The target is a DUF427 domain-containing protein from Gammaproteobacteria.

Target sequence: MSHLCIRLINSDELLVSADAGQVQQIEGNYYIHPDCIDKDKFETSDRIYNCPVKGTSYWVDVKTKRGYLNDICWVYPDPLPDYRHIAGWYGFYPEQRKYEIEI

Starting nanobody (the binder), numbered sequentially along the chain: QVQLQESGGGLVQAGGSLRLSCAASGTLSNIYSMGWYRQAPGKEREFVAAIYSDGGTNYADSVKGRFTISRDNAKNTVYLQMNSLKPEDTAVYYCAVTKRSSSGKSLDTYWGQGTQVTVSS

Predicted complex (target, then binder):
């Protein structure tokens, strides 16, 4: 893989553009370096998920041209030690109704 | 808001050693980790080593047993001792500092300008 894009299915709006060195694939999910995340559009919520293996993550919402979408991705700000390599990276499911990942 | 100054790069024969230093300055509250990445010509930037606020460390498999990361908290400086160097260690080495955001829910990464390490065979 040399490059990854994430686009909204309905509008084709580009959410993420990342080079291969800014992407990790962990347990099937894509983790994107925070430098690739537009902080004016992506907003980390107070909704959490407690993963027994990785620790506590926060769901992240996104402002799009067509509206606000909840829980588009997640972030582990302080994962358990074995997963510190994804600390602060944004996780995306490989298959999701709202977006498409292009490699 | 964080400035990073790398030093210690250079040319070394295979089997040799180098010690990289990275001095951090600016706003240094809420540091999560300090560490090193590297980028060889034609390759993506890759993780090398990190040291965390609790003193824990992580290393890439390719450098375990050869490289040691350490920190001097009084000087806000991180070091990478690189022993048993191989030609495949040739790369630009970048210092990286991650800071926790004010909310605590995300991390911001700050990068140095890099220092060249060249390992001759």
């Amino acid at each position: 893989m040399s490059h990854l894009c994430i686009r909204l299915i309905n509008s084709d709006e580009l959410l993420v553009s990342a080079d291969a060195g800014q992407v990790q694939q962990i347990e099937g999910n894509y983790y994107i370096h925070p430098d690739c995340i537009d902080k004016d559009k992506f907003e980390t919520s107070d909704r959490i998920y407690n993963c027994p293996v990785k620790g506590t993550s926060y769901w992240v919402d996104v402002k799009t041209k067509r509206g606000y979408l909840n829980d588009i991705c997640w972030v582990y700000p302080d994962p358990l030690p074995d997963y510190r390599h994804i600390a602060g990276w944004y996780g995306f499911y490989p298959e999701q109704r709202k977006y498409e990942i292009e490699i | 808001q964080v400035q990073l100054q790398e030093s210690g790069g250079g040319l070394v024969q295979a089997g040799g050693s180098l010690r990289l230093s990275c001095a951090a300055s600016g706003t240094l509250s809420n540091i999560y980790s300090m560490g090193w990445y590297r980028q060889a010509p034609g390759k993506e930037r890759e993780f090398v080593a990190a040291i965390y606020s609790d003193g824990g460390t992580n290393y890439a498999d390719s450098v375990k047993g050869r490289f040691t990361i350490s920190r001097d908290n009084a000087k806000n400086t991180v070091y990478l001792q690189m022993n048993s160097l191989k030609p495949e260690d040739t790369a630009v080495y970048y210092c990286a500092v991650t800071k926790r955001s004010s909310s605590g829910k995300s991390l911001d990464t700050y990068w140095g300008q890099g220092t060249q390490v060249t390992v001759s065979s």

All structures and binding outcomes described here are computational predictions, not measurements.

## Mutant 1: position 104

Replacing glycine 104 with phenylalanine in the binder's CDR3 leaves predicted binding essentially unchanged. Both residues only graze target Pro77. Elsewhere, binder Tyr32 gains a hydrogen bond to target Asp78, while binder Arg100 loses one to the Pro77 backbone. The starting design remains the baseline.

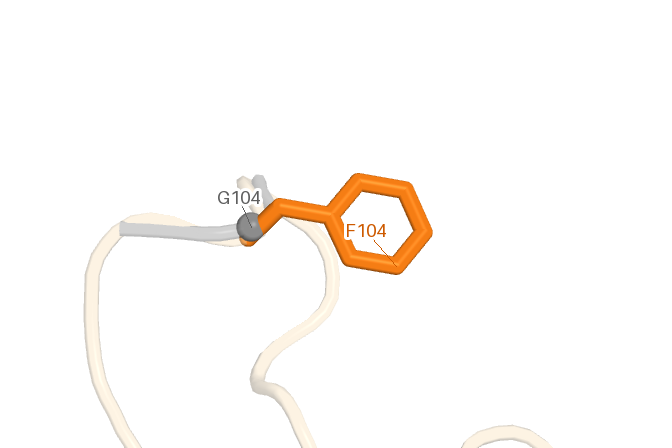
Glycine 104 to phenylalanine, with the old residue in gray and the new in orange; target residues, otherwise blue, are too distant to be drawn. In every panel, a dashed line is a polar contact in that particular model; the text goes by what most predictions agree on, which may be fewer bonds.

## Mutant 2: position 32

Changing tyrosine 32 to lysine in CDR1 is predicted to weaken binding greatly. The tyrosine rests against target Asp78 and Ala87, whereas the mutant has no reliable docked structure. A flexible, charged chain may be a poor substitute for the ring's broad surface.

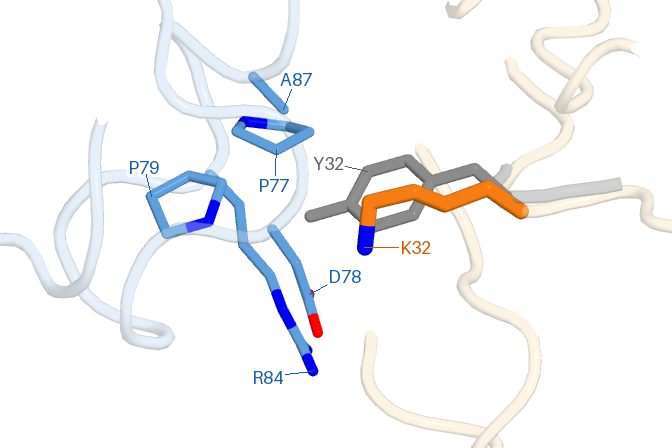
Tyrosine 32 to lysine, overlaid on the baseline pose near target Asp78, Arg84 and Ala87.

## Mutant 3: position 104

With glycine 104 changed to aspartate, the design ranks far lower. No dependable binding geometry emerges, and the loss of glycine's marginal contact with target Pro77 does not explain this. Since phenylalanine is tolerated, charge is a likelier cause than size.

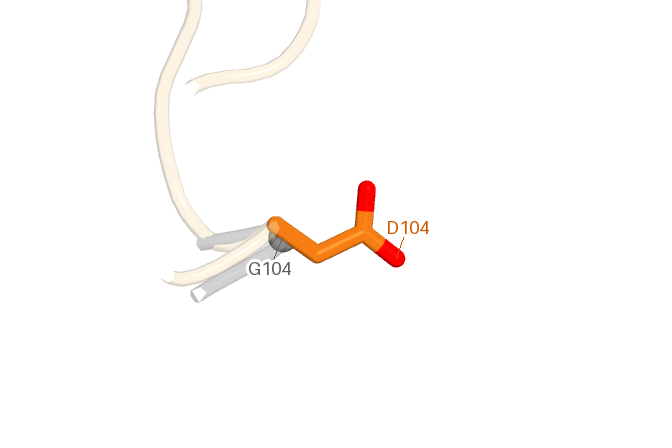
Glycine 104 to aspartate, overlaid on the baseline pose, with no target residue close enough to draw.

## Mutant 4: position 58

The replacement of asparagine 58 with leucine in CDR2 improves predicted binding. Asparagine makes no persistent contact, but leucine lies against target His85, plausibly because its nonpolar side chain suits the histidine ring. Binder Tyr32 also gains a hydrogen bond to target Asp78. This mutant becomes the baseline.

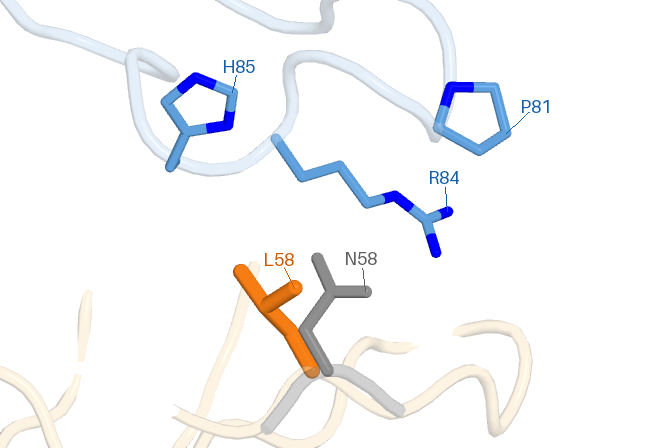
Asparagine 58 to leucine, beside target Pro81, Arg84 and His85.

## Mutant 5: position 109

Changing threonine 109 to isoleucine in CDR3 puts the design behind in the prediction. Both side chains sit against target His33, so the contacts leave the decline unexplained. Greater hydrophobicity alone appears insufficient here, and threonine stays.

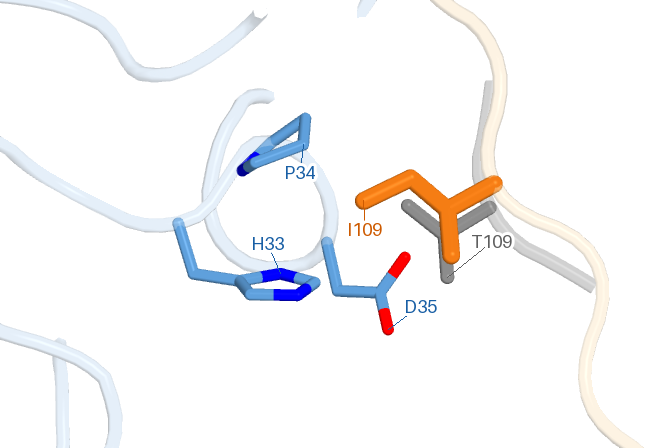
Threonine 109 to isoleucine, beside target His33, Pro34 and Asp35.

## Mutant 6: positions 58 and 109

Combining leucine 58 to isoleucine with threonine 109 to aspartate sharply reduces predicted binding. The baseline residues contact target His85 and His33, respectively, but the mutant cannot be placed with confidence. Isoleucine's branching could fit poorly, or the aspartate could be repelled by nearby target Asp35; the two effects cannot be separated.

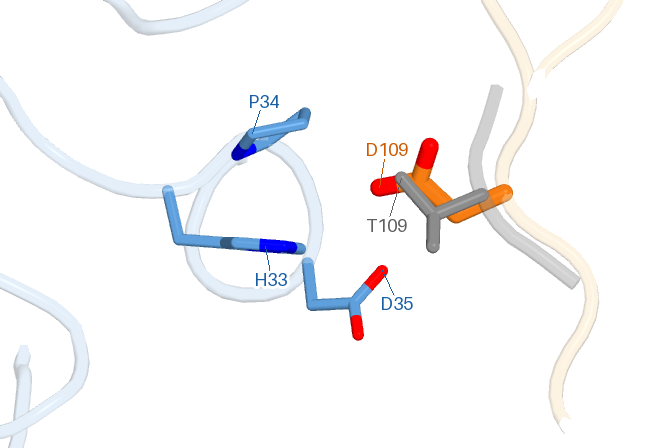
Threonine 109 to aspartate, overlaid on the baseline pose near target His33, Pro34 and Asp35.

## Mutant 7: position 105

A mutant carrying lysine 105 to glutamate in CDR3 underperforms badly in silico. The lysine lies along target Thr44 and Tyr58 and forms a salt bridge with target Asp46. Reversing the charge probably turns that attraction into repulsion, although the mutant's position on the target is too uncertain to confirm this.

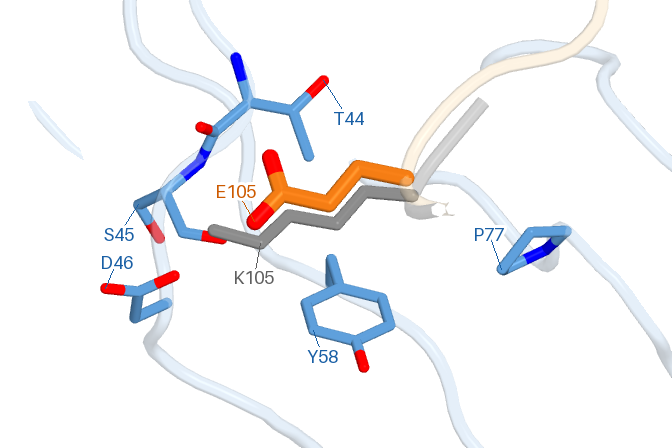
Lysine 105 to glutamate, overlaid on the baseline pose near target Thr44, Asp46 and Tyr58.

## Mutant 8: position 52

Predicted binding falls steeply when tyrosine 52 in CDR2 becomes glutamine. The tyrosine leans on target Arg84, and the mutant yields no trustworthy complex. Aromatic rings pair well with arginine's flat, positively charged group, an interaction that a small amide probably cannot match.

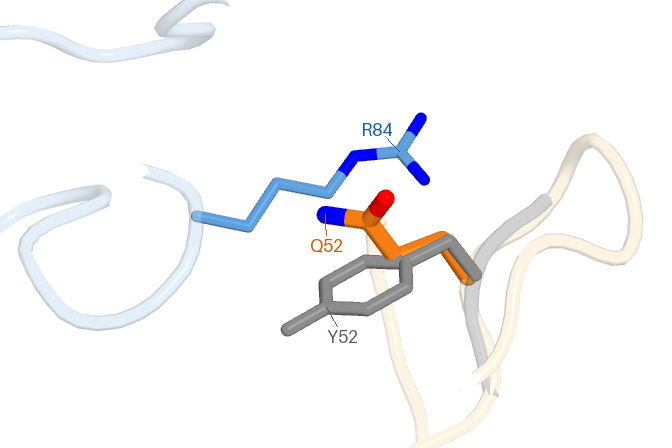
Glutamine in place of tyrosine 52, overlaid on the baseline pose near target Arg84.

## Mutant 9: position 109

Replacing threonine 109 with phenylalanine is predicted to strengthen binding. The ring keeps the contact with target His33 and extends it to Pro34. Histidine and proline both pair well with aromatic faces, which may explain why phenylalanine helps where isoleucine does not. Phe109 joins Leu58 in the baseline.

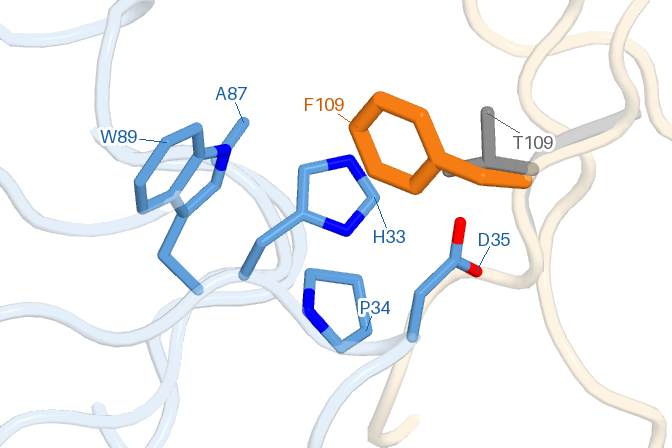
Threonine 109 to phenylalanine, beside target His33, Pro34, Asp35 and Trp89.

## Mutant 10: position 32

Changing tyrosine 32 to arginine leaves the design far behind in the prediction. Arginine forms a salt bridge with target Asp78 in place of tyrosine's hydrogen bond, but loses the Ala87 contact and brings positive charge close to target Arg84. New contacts from binder Tyr52 to the Arg84 backbone and binder Lys105 to target Ser45 do not compensate. Repulsion and lost ring packing could account for the lysine result too.

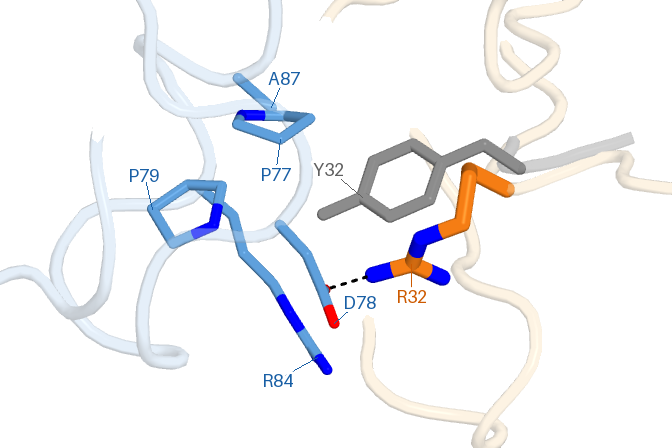
Tyrosine 32 to arginine, beside target Asp78, Arg84 and Ala87.

## Mutant 11: position 107

The replacement of leucine 107 with tyrosine in CDR3 ranks far below the baseline. Leucine fits against target Ala87 and Gly88, while the mutant finds no convincing placement. These small residues allow a close approach to the target backbone, possibly leaving too little room for a long, rigid ring.

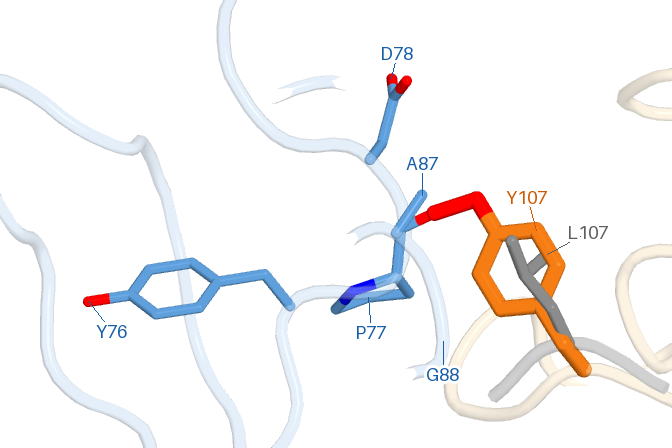
Leucine 107 to tyrosine, with target Tyr76, Pro77, Ala87 and Gly88.

## Mutant 12: position 52

With tyrosine 52 changed to tryptophan, predicted binding is about the same. Tryptophan preserves the contact with target Arg84 and adds no other. Taken with the glutamine result, this suggests that an aromatic face matters more than the particular ring. The baseline keeps tyrosine.

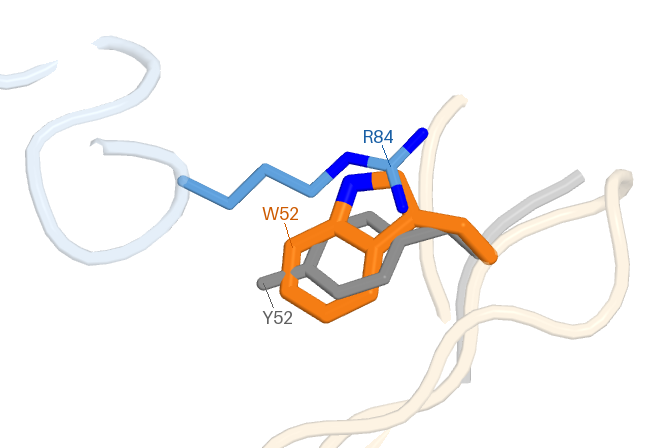
Tyrosine 52 to tryptophan, beside target Arg84.

## Mutant 13: position 109

Changing phenylalanine 109 to glycine greatly reduces predicted binding. The packing against target His33 and Pro34 disappears, and glycine makes no lasting contact of its own. The result supports the ring as an important part of the interface, though added backbone flexibility may also contribute.

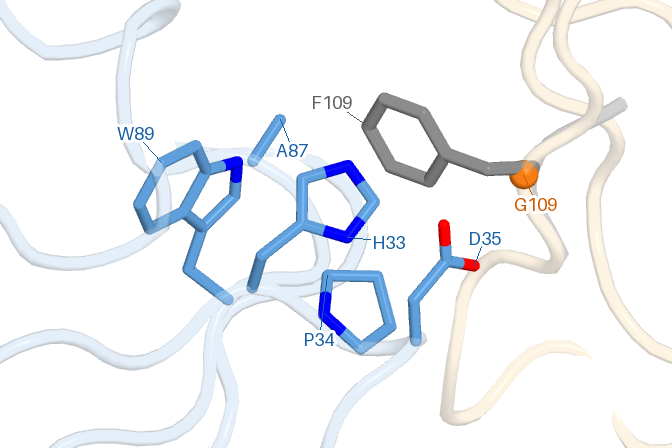
Phenylalanine 109 to glycine, near target His33, Pro34 and Trp89.

## Mutant 14: positions 52 and 107

Together, tyrosine 52 to methionine and leucine 107 to isoleucine rank much lower, with no reliable model of the complex. The first removes the ring that meets target Arg84, and the second reshapes the side chain against target Ala87 and Gly88. Either or both could be responsible.

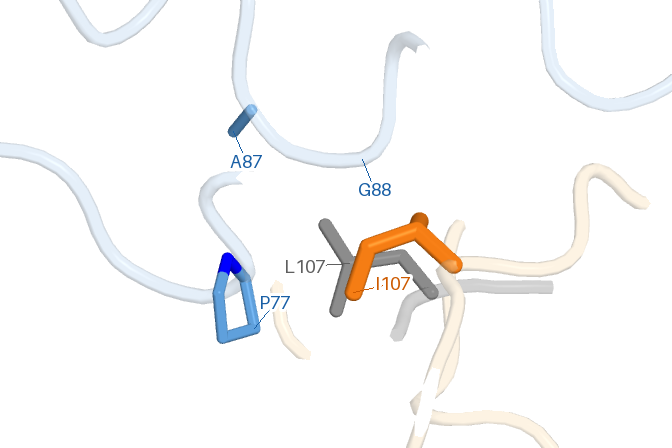
Leucine 107 to isoleucine, overlaid on the baseline pose near target Pro77, Ala87 and Gly88.

## Mutant 15: position 109

Replacing phenylalanine 109 with leucine is predicted to weaken binding markedly. Leucine only brushes target His33, Pro34 and Asp35, whereas phenylalanine sits firmly on His33 and Pro34. As with isoleucine, a branched aliphatic group seems unable to do the work of a flat ring.

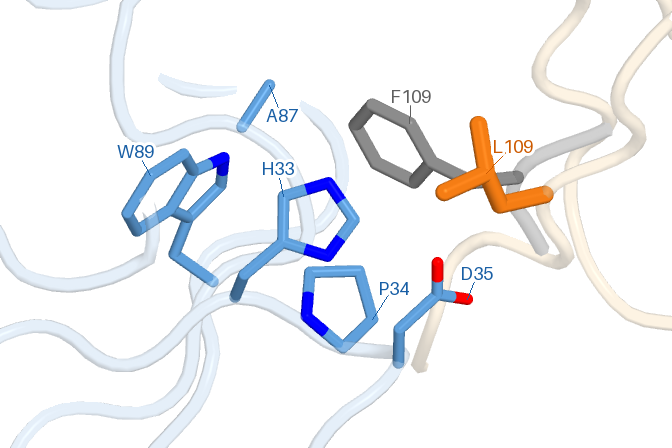
Phenylalanine 109 to leucine, beside target His33, Pro34 and Asp35.

## Mutant 16: position 32

The mutant with tyrosine 32 changed to phenylalanine underperforms the baseline in silico. Its ring still meets target Asp78 and Ala87, but without the hydroxyl it cannot hydrogen-bond to Asp78. The decline is milder than with lysine or arginine, suggesting that both the uncharged ring and its hydroxyl contribute.

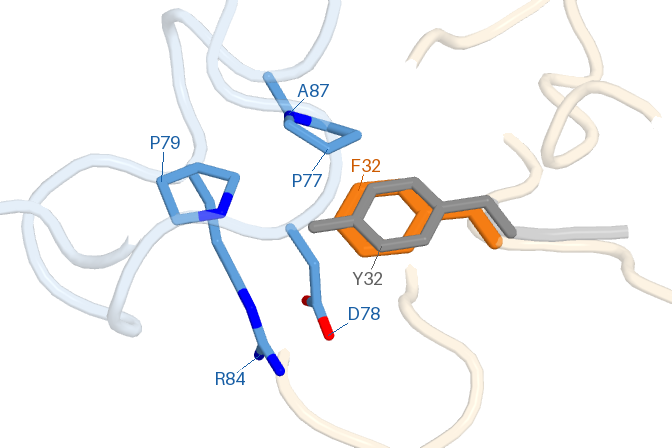
Tyrosine 32 to phenylalanine, beside target Asp78, Arg84 and Ala87.

## Mutant 17: position 106

Changing serine 106 to glycine in CDR3 makes no appreciable difference to predicted binding. Serine lightly touches target Thr44, Pro77 and Tyr90, and glycine retains only the faint Pro77 contact. Binder Lys105 gains a hydrogen bond to the backbone of target Ser45. Serine appears to contribute little, and the baseline is unchanged.

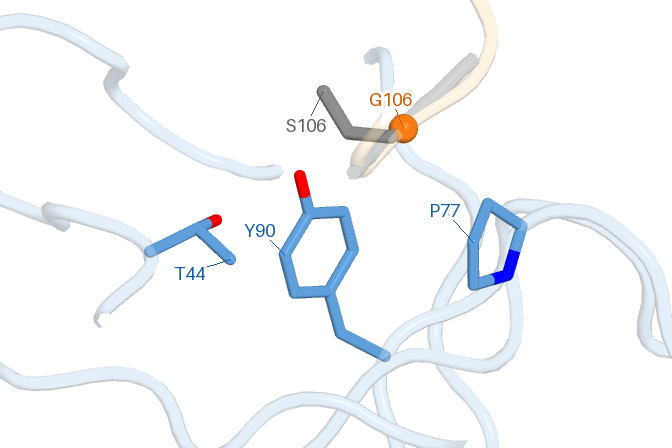
Serine 106 to glycine, near target Thr44, Pro77 and Tyr90.

## Mutant 18: positions 101 and 106

With serine 101 to threonine and serine 106 to aspartate, both in CDR3, the design comes out ahead in the prediction. Neither residue at 101 engages the target consistently. Asp106 rests on target Thr44 and hydrogen-bonds to Thr44 and Tyr90, whose hydroxyls are natural partners for a carboxylate. Binder Lys105 again bonds to the target Ser45 backbone, as in the glycine 106 mutant. The contacts point to Asp106, but neither replacement is tested alone. Both are carried forward.

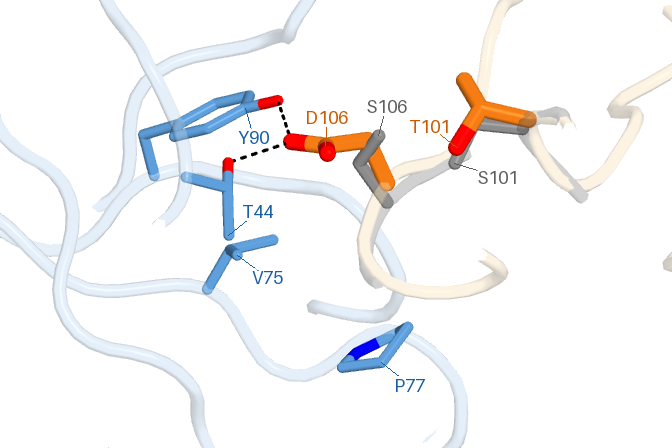
Serine 106 to aspartate and serine 101 to threonine, with target Thr44, Val75, Pro77 and Tyr90.

## Final design and target preferences

Mutant 18 is the best design overall, carrying Leu58, Thr101, Asp106 and Phe109. It ranks far higher than the starting nanobody, and its interface is predicted with confidence.

Final sequence: QVQLQESGGGLVQAGGSLRLSCAASGTLSNIYSMGWYRQAPGKEREFVAAIYSDGGTLYADSVKGRFTISRDNAKNTVYLQMNSLKPEDTAVYYCAVTKRTSSGKDLDFYWGQGTQVTVSS

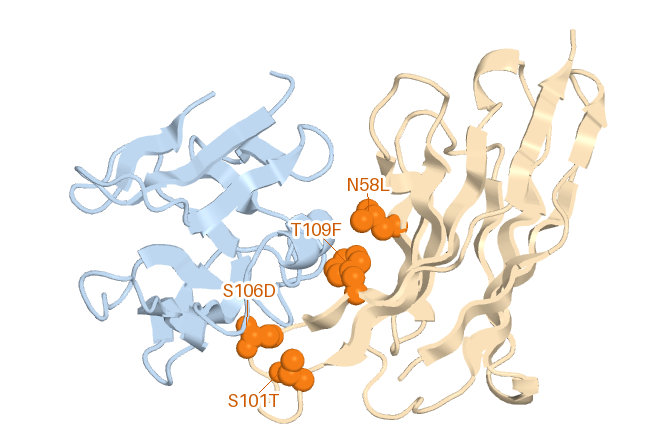
The final complex, with the target in pale blue, the binder in pale orange and side chains that differ from the start as orange spheres.

The predictions favor aromatic side chains at three binder positions: tyrosine at 32 for target Asp78 and Ala87, tyrosine or tryptophan at 52 for Arg84, and phenylalanine at 109 for His33 and Pro34. Leucine suits position 58, against target His85, and position 107, against Ala87 and Gly88. Position 105 favors lysine opposite target Asp46, and aspartate at 106, tested only alongside Thr101, appears to suit target Thr44 and Tyr90.

Other contacts in the final model are untested by replacement. Binder Asp54, Arg100 and Asp108 form salt bridges with target Arg84, Asp78 and Lys39, respectively. In the binder framework, Glu44 meets target Ala20 and Gly21, and Trp111 hydrogen-bonds to target Asp35.

The predictions disfavor positive charge or loss of the hydroxyl at binder position 32, glutamine at 52, negative charge at 104 or 105, tyrosine at 107, and glycine or branched aliphatic side chains at 109.